User: The target is Cornifelin homolog A from Xenopus laevis: MSYPISAQPQGVQGYMTSNSSQWNSDVFDCCEDMGVCLCGTFVPCILACKVSQDFGECCCLPCLFGSILAVRTGIRERYHIEGSICKDWVCLSFCGPCALCQMARELKTRN

The starting antibody Fv is: VH: QVQLVQSGAEVKKPGSSVKVSCKASGYTFTYYRISWVRQAPGQGLEYLGIILPYNGYTNYNEKFKGRVTITADKSTSTAYMELSSLRSEDTAVYYCARGPGGYYGGEESSAVWGQGTMVTVSS VL: DVVMTQSPLSLPVTLGQPASISCRSSQSSIFQIFFNELYWFQQRPGQSPRRLIYEVSNRDSGVPDRFSGSGSGTDFTLKISRVEAEDVGVYYCMQKLGQSYTFGQGTKLEIK

A model of the two together, with the target as the first chain:
């Protein structure tokens, strides 16, 4: 979906069509935060609780099926990060622990 | 270059409200959150809340929820903090601050604070 | 109801001598083992606060290397290896918990 640019000044029009922001870290940038990495590796439920709370939800949210996907999509929409629900699902289904770590690192940066 | 300029000092009576402005310049206003913090005379810092100017998302300190409203005007690159039902203990210097954050091609990681706005609540 | 407690609240120091300020979080949780989002701020007289240390031990740009942060769990320390006249002011710790920020009471550093 493109942002409507018909009413914008010329310089702003170019800026507004250049694209949304991106994740501040790659899914596989595990070494950027060793606490997050170790937590996600050994106690992922605690990392999920941390991510939920940092997003503004309760620690119990990850007990609900599908909640982490909703949080990942919510992070992208809150902070205008490019992507899609389909890609969120694929990322969590095939790279789940790393995706959760990426979400934790992102919330630490954005909050 | 990056600058947050706040509105001038105000004197208010108990029960009224105050609205403090914070005009941002030198960066893309919608890329960063704006936080509001206050400091009573001779006392420490106290967090009030934040806003993401891009979409208007806010989060407030529970102590002030119901009395504080934070807004932003993207067209003027200005954030506002309104505190209602003022009491004498609300007398403080109110600061806006831009937190560090990632963004493309600009100044990152640096926190920038406004100069502060003294709000005095007295009869 | 998390409280950040700083000690001491007033710290007179002779120029050139070391100074140490401690900060303790009242929250003891498993989160503290993995996640230490603890920050230190300096407020010189008549000025706005300035961040010195982020995430326990990382100095912000432009912060002299005589400042160092350390700690884990619930106990954190800011150290100044040799206090200079420009270091006078109030120092605050702050912990980020969820979407909330909690500041300590502040420690006033003074030159004897």
């Amino acid at each position: 979906m493109s942002y409507p640019i018909s009413a914008q000044p010329q310089g702003v029009q170019g800026y507004m069509t250049s694209n949304s922001s991106q994740w501040n870290s790659d899914v596989f940038d595990c070494c950027e935060d060793m606490g997050v990495c170790l937590c996600g590796t050994f106690v992922p439920c605690i990392l999920a609780c941390k991510v939920s709370q940092d997003f503004g939800e309760c620690c119990c949210l990850p007990c609900l099926f599908g909640s982490i996907l909703a949080v990942r999509t919510g992070i992208r929409e809150r902070y205008h990060i490019e992507g899609s629900i389909c890609k969120d699902w694929v990322c969590l289904s095939f790279c789940g622990p790393c995706a959760l770590c990426q979400m934790a690192r992102e919330l630490k940066t954005r909050n | 270059q990056v600058q947050l300029v706040q509105s001038g000092a105000e004197v208010k009576k108990p029960g009224s409200s105050v609205k403090v402005s914070c005009k941002a310049s030198g960066y893309t206003f919608t890329y960063y959150r704006i936080s509001w913090v206050r400091q009573a005379p001779g006392q420490g810092l106290e967090y009030l809340g934040i806003i993401l100017p891009y979409n208007g998302y806010t989060n407030y300190n529970e102590k002030f929820k119901g009395r504080v409203t934070i807004t932003a005007d993207k067209s003027t690159s200005t954030a506002y903090m309104e505190l209602s039902s003022l009491r004498s203990e609300d007398t403080a210097v109110y600061y806006c601050a831009r937190g560090p954050g990632g963004y493309y091609g600009g100044e990152e990681s640096s926190a920038v604070w406004g100069q502060g706005t003294m709000v005095t609540v007295s009869s | 109801d998390v409280v950040m407690t700083q000690s001491p609240l007033s710290l007179p120091v002779t120029l050139g001598q070391p100074a140490s300020i401690s900060c303790r979080s009242s929250q003891s949780s498993i989160f503290q083992i993995f996640f230490n989002e603890l920050y230190w701020f300096q407020q010189r007289p008549g000025q706005s606060p300035r961040r010195l240390i982020y995430e326990v031990s990382n100095r912000d740009s432009g912060v002299p290397d005589r400042f160092s942060g350390s700690g884990s769990g619930t106990d954190f320390t800011l150290k100044i290896s040799r206090v200079e006249a420009e270091d006078v002011g109030v120092y605050y710790c702050m912990q980020k918990l969820g979407q909330s920020y909690t500041f300590g009471q502040g420690t006033k550093l003074e030159i004897k």

Model: Every structure and binding outcome here is a prediction from a modelled interface, not a measurement.

User: With each chain numbered sequentially, the first trial is VH Y54L. What happens?

Model: Predicted binding is about the same, so the starting design remains the incumbent. Tyrosine rests against target H80 and hydrogen-bonds to it, while leucine keeps only the packing. That bond therefore seems dispensable, although contacts also change elsewhere.

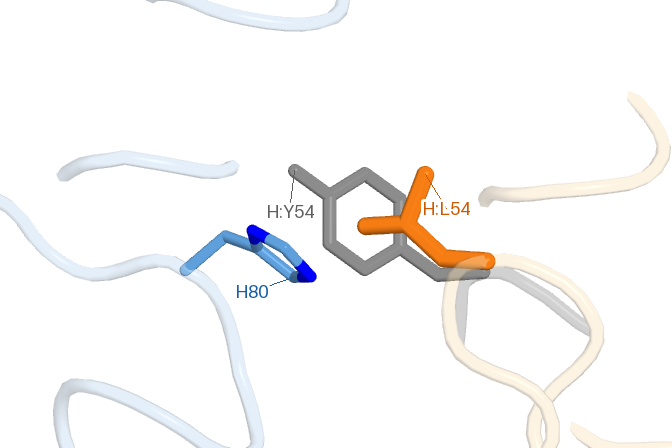
VH Y54L beside target H80, with the old side chain gray, the new one orange and target residues blue. In every panel, a dashed line is a polar contact in that particular model; the text follows the consensus of the predictions, so the two can differ.

User: What about VL K96T/Y101S?

Model: The prediction is level, and neither mutation is kept. The shorter side chains give up hydrogen bonds to the target backbone at K108 and N111. The pose shifts and VH Y31 reaches target Y79 and H80, which may compensate.

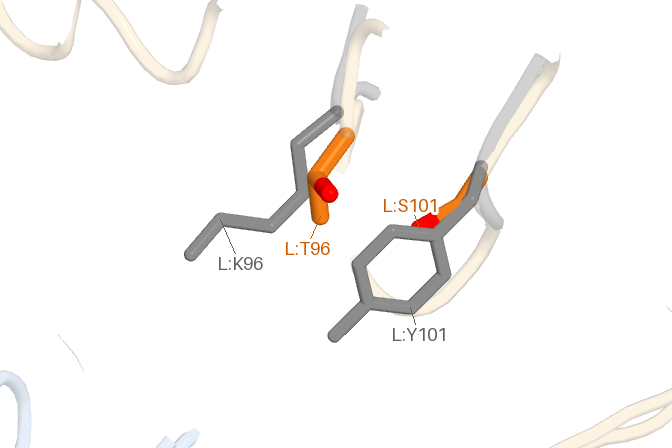
VL K96T/Y101S, with the old binder laid onto the new pose.

User: How does VH L52I/S109N fare?

Model: It comes out slightly ahead in the prediction and becomes the incumbent. Leucine lay against target R78 and Y79, whereas isoleucine only brushes D54, F55, G56 and R78. The asparagine grazes target T109. In the shifted pose, VH Y103 gains packing and a backbone hydrogen bond with target K108. Neither mutation can be credited alone.

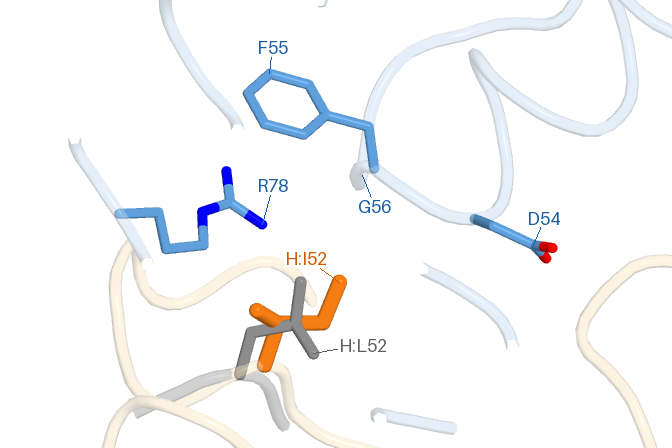
VH L52I near target D54, F55, G56 and R78, with the old binder laid onto the new pose.

User: And VL N36G?

Model: Predicted affinity increases, and the mutation is carried forward. Neither residue has a steady target contact, but VL F31 now meets target K50, and VH R33 bonds to the backbone of target Q53. Glycine may allow CDR-L1 a more suitable backbone shape.

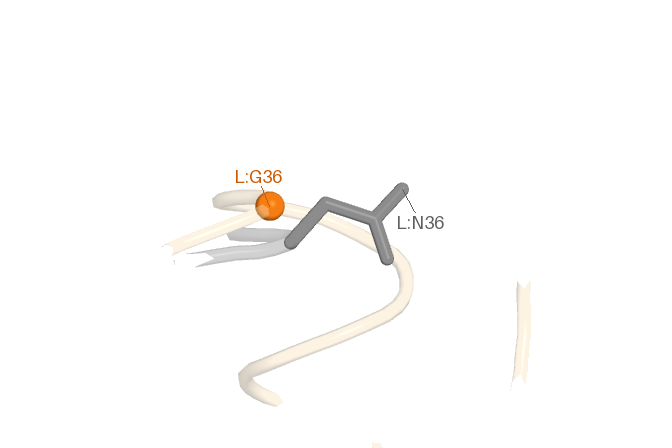
VL N36G, with no target residue close enough to draw.

User: What does VL I33L/L97H do?

Model: The modelled interface is about as good as before, so the incumbent stays. Neither position engages the target steadily before or after, which plausibly explains the tolerance.

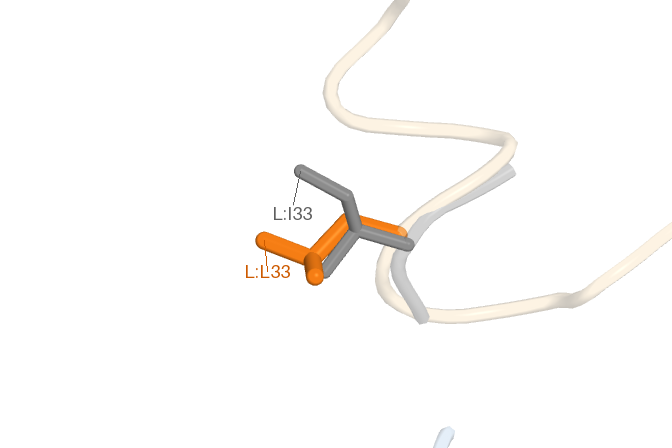
VL I33L, with no target residue close enough to draw.

User: What comes of VH N109G with VL K96L?

Model: Predicted binding is weaker, and the pair is dropped. In the incumbent, VL K96 forms a salt bridge with target D54, despite the like charge of target K50 nearby. Leucine cannot make that bridge, and glycine loses a light touch on target T109. The bridge was absent when VL K96T was tolerated, so its loss may matter here.

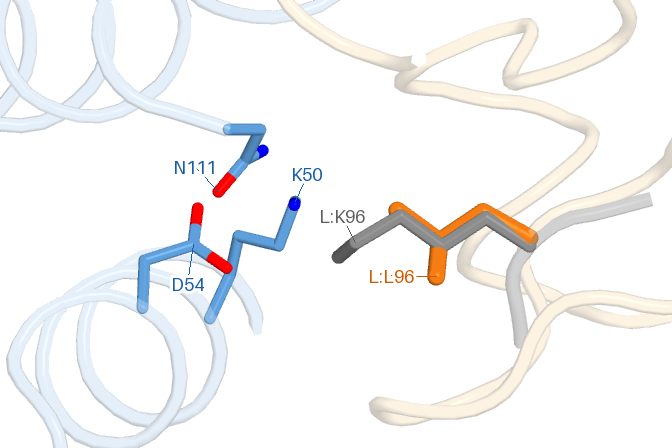
VL K96L near target K50, D54 and N111.

User: How about VH Y31V with VL F35W?

Model: This design is inferior by the score and is set aside. Valine loses the tyrosine's packing and hydrogen bonds at target Y79 and H80, meeting R110 instead. Tryptophan stays against target V36, L47 and K50 but trades C39 for G35 and K108 as the pose moves. Either the lost tyrosine or the bulkier ring could be responsible.

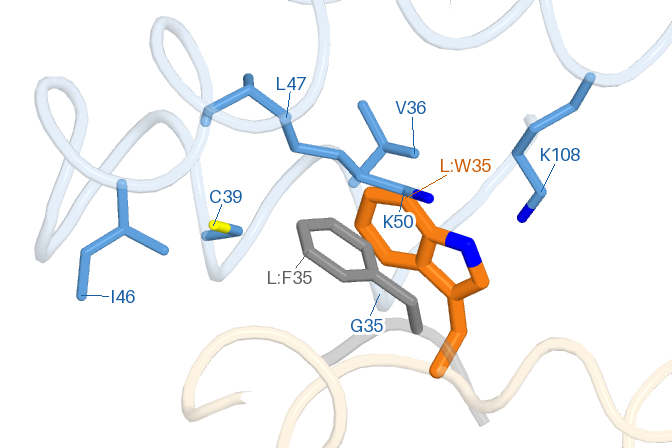
VL F35W among target G35, V36, C39, I46, L47, K50 and K108.

User: And VH G99L/Y103G?

Model: The modelled interface deteriorates, so the incumbent holds. At VH 99, leucine only skims target N111, as glycine did. At VH 103, glycine loses the packing against target K108 and T109 and the backbone bond to K108. This part of CDR-H3 may need more substance or stiffness than glycine offers.

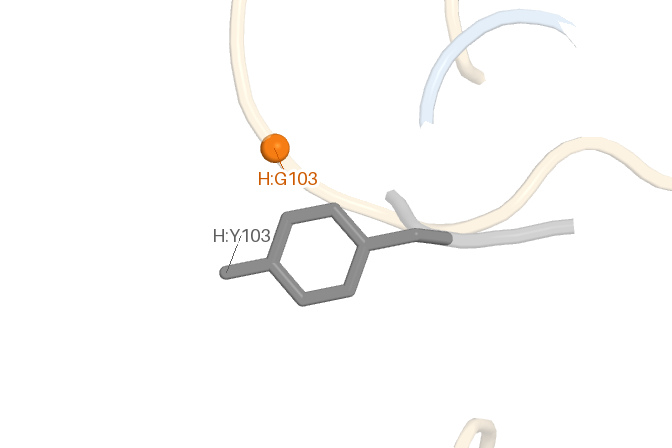
VH Y103G, with the old binder laid onto the new pose.

User: What happens with VH I52L/N109S?

Model: Predicted affinity decreases, and this reversion is not kept. Leucine settles against target R78 and serine bonds to the backbone of target Y15, but VH R33 loses its bonds to the target backbone at Q53 and R110. Those losses may outweigh the local gains.

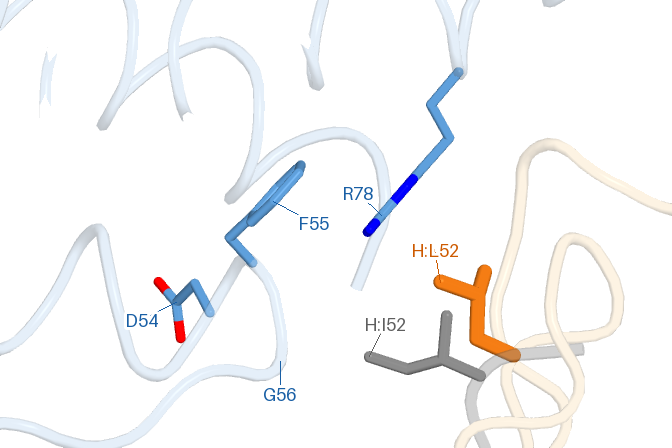
VH I52L near target D54, F55, G56 and R78.

User: What about VH Y57W with VL F35E?

Model: It comes out far behind in the prediction and is discarded. No reliable pose emerges, so the new contacts are unknown. Previously, VH Y57 lay against target G56, and VL F35 against target V36, C39, L47 and K50. Burying a carboxylate in that largely hydrophobic patch is probably costly, though the tryptophan may contribute.

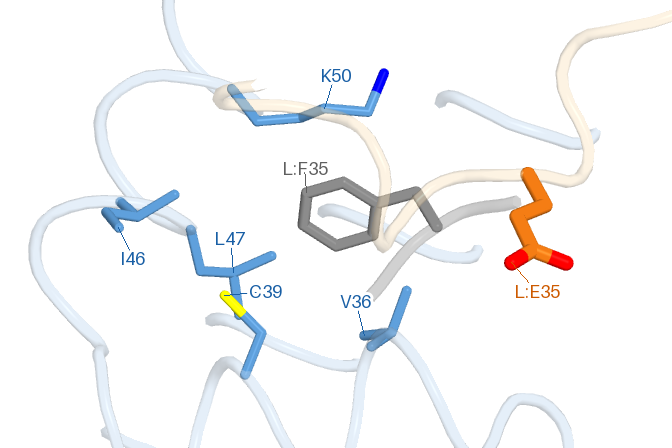
VL F35E with target V36, C39, I46, L47 and K50.

User: How does VL I30L/G36L do?

Model: The pair is inferior by the score, leaving the incumbent in place. Leucine at VL 30 loses isoleucine's contact with target I46, while VL 36 still has no steady partner. The cause could be side-chain shape at the first position, lost glycine flexibility at the second, or both.

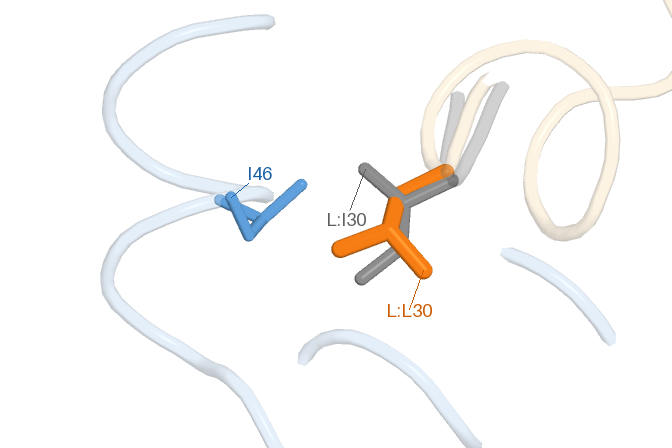
VL I30L beside target I46.

User: And VH P100V/Y103P?

Model: The modelled interface improves, making this the incumbent. Valine grazes target N111 just as proline did. The new proline at VH 103 gives up the backbone bond to target K108 but still nestles against K108 and T109, and VH N109 gains a bond to the backbone of target T109. Moving the proline may set CDR-H3 in a more favorable shape.

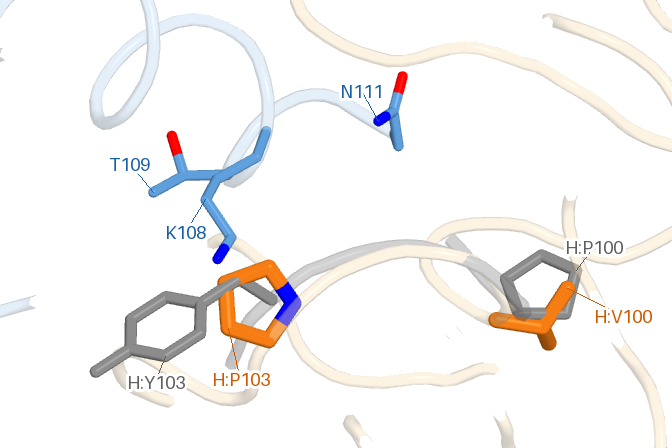
VH P100V/Y103P near target K108, T109 and N111.

User: What does VH I52W do?

Model: Predicted affinity is essentially unchanged, so isoleucine stays. Tryptophan sits more fully against target D54, F55 and G56 and bonds to the D54 backbone. However, VH R33 loses hydrogen bonds to target D54, R110 and N111 while gaining a salt bridge to D54. The changes appear to cancel.

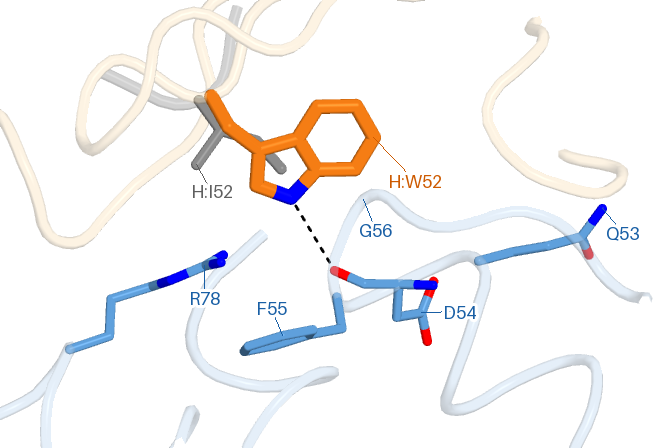
VH I52W near target Q53, D54, F55, G56 and R78.

User: How does VH I52L/N109S fare on this incumbent?

Model: It again comes out behind in the prediction and is dropped. Serine loses asparagine's bond to the backbone of target T109, leucine only brushes target F55 and R78, and VH R33 lets go of target N111. The isoleucine and asparagine together may help position that arginine.

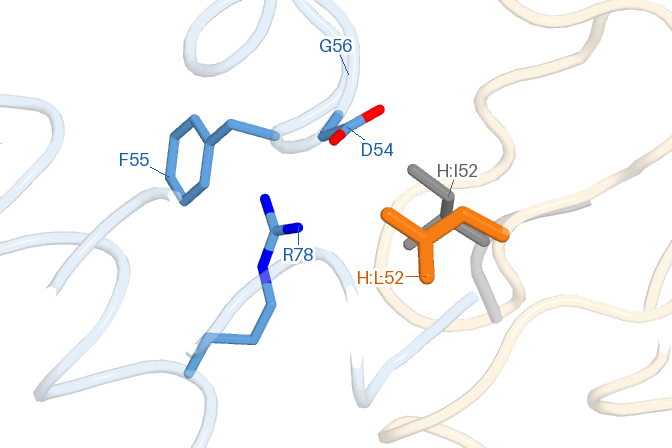
VH I52L beside target D54, F55, G56 and R78.

User: What about VH I52R/G99L?

Model: Predicted binding is far weaker, and the incumbent stands. Arginine bonds to target N111 and the D54 backbone but brings its positive charge close to target R78, while leucine has no steady contact. The pose shifts, and VH R33 loses bonds to target D54 and R110. Repulsion is a plausible cause, though VH G99L also appeared in an earlier losing pair.

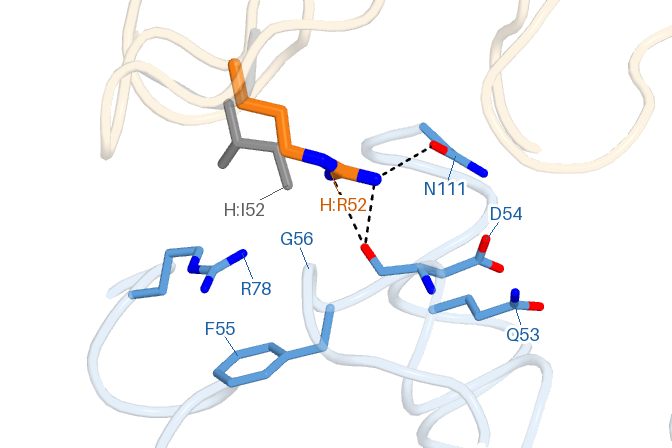
VH I52R among target Q53, D54, F55, G56, R78 and N111.

User: And VH P103Y/S110G?

Model: It roughly ties by the score and is not adopted. Tyrosine keeps the packing against target K108 and T109 and restores the backbone bond to K108, while VH N109 loses its bond to target T109. VH 110 has no steady contact either way. Both rings seem acceptable at VH 103.

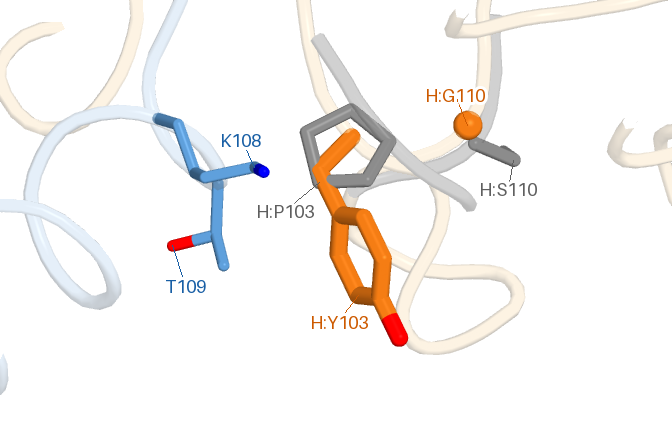
VH P103Y/S110G near target K108 and T109.

User: What comes of VH I52R with VL Q99G?

Model: Predicted affinity decreases sharply, so the pair is rejected. There is no dependable pose from which to read new contacts. Glycine removes the glutamine that lay against target Q53 and bonded to its backbone, and arginine may again be repelled by target R78. Their effects cannot be separated.

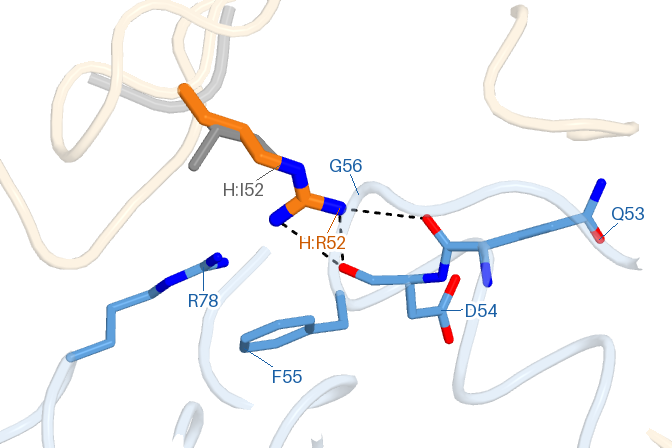
VH I52R with target Q53, D54, F55, G56 and R78.

User: Which design is best overall?

Model: The design carrying VH L52I/P100V/Y103P/S109N and VL N36G, which comes out far ahead of the start in the prediction and has a confidently modelled interface. Its sequence is: VH: QVQLVQSGAEVKKPGSSVKVSCKASGYTFTYYRISWVRQAPGQGLEYLGIIIPYNGYTNYNEKFKGRVTITADKSTSTAYMELSSLRSEDTAVYYCARGVGGPYGGEENSAVWGQGTMVTVSS VL: DVVMTQSPLSLPVTLGQPASISCRSSQSSIFQIFFGELYWFQQRPGQSPRRLIYEVSNRDSGVPDRFSGSGSGTDFTLKISRVEAEDVGVYYCMQKLGQSYTFGQGTKLEIK

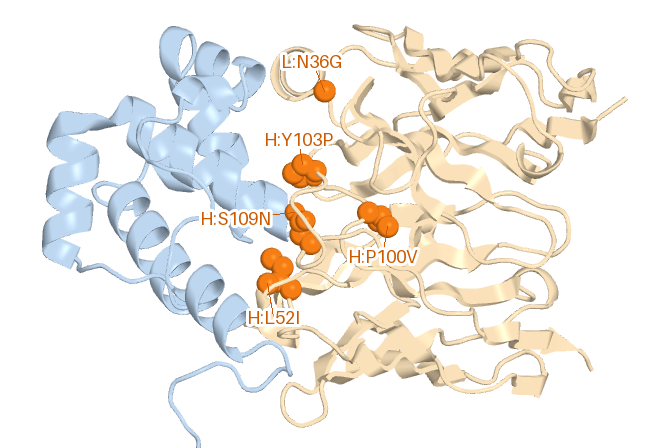
The whole final complex, with the target pale blue, the binder pale orange and side chains that differ from the start as orange spheres.

User: What does this target want from a binder?

Model: The predictions favor a hydrophobic CDR-L1, with VL I30, F31, F34 and F35 covering the target patch around V36, L38, C39, V43, I46 and L47. Complementary charges accompany it: VL E37 pairs with target K50, VL E55 with target K108, and VL K96 with target D54. The polar VL Q99 holds target Q53.

The favored designs also place aromatic VH Y31 against target Y79 and H80, and let VH R33 hydrogen-bond to target Q53, D54, R110 and N111. They have proline or tyrosine at VH 103 against target K108 and T109, VH I52 together with N109, and glycine at VL 36, which helps without a steady contact. Several of these roles rest on modelled contacts alone.

The predictions argue against arginine at VH 52, charge or extra bulk at VL 35, leucine at VH 99 and glycine at VH 103, though each was tried only alongside another mutation. They also suggest that a new contact is worth little if it costs VH R33 its hydrogen bonds.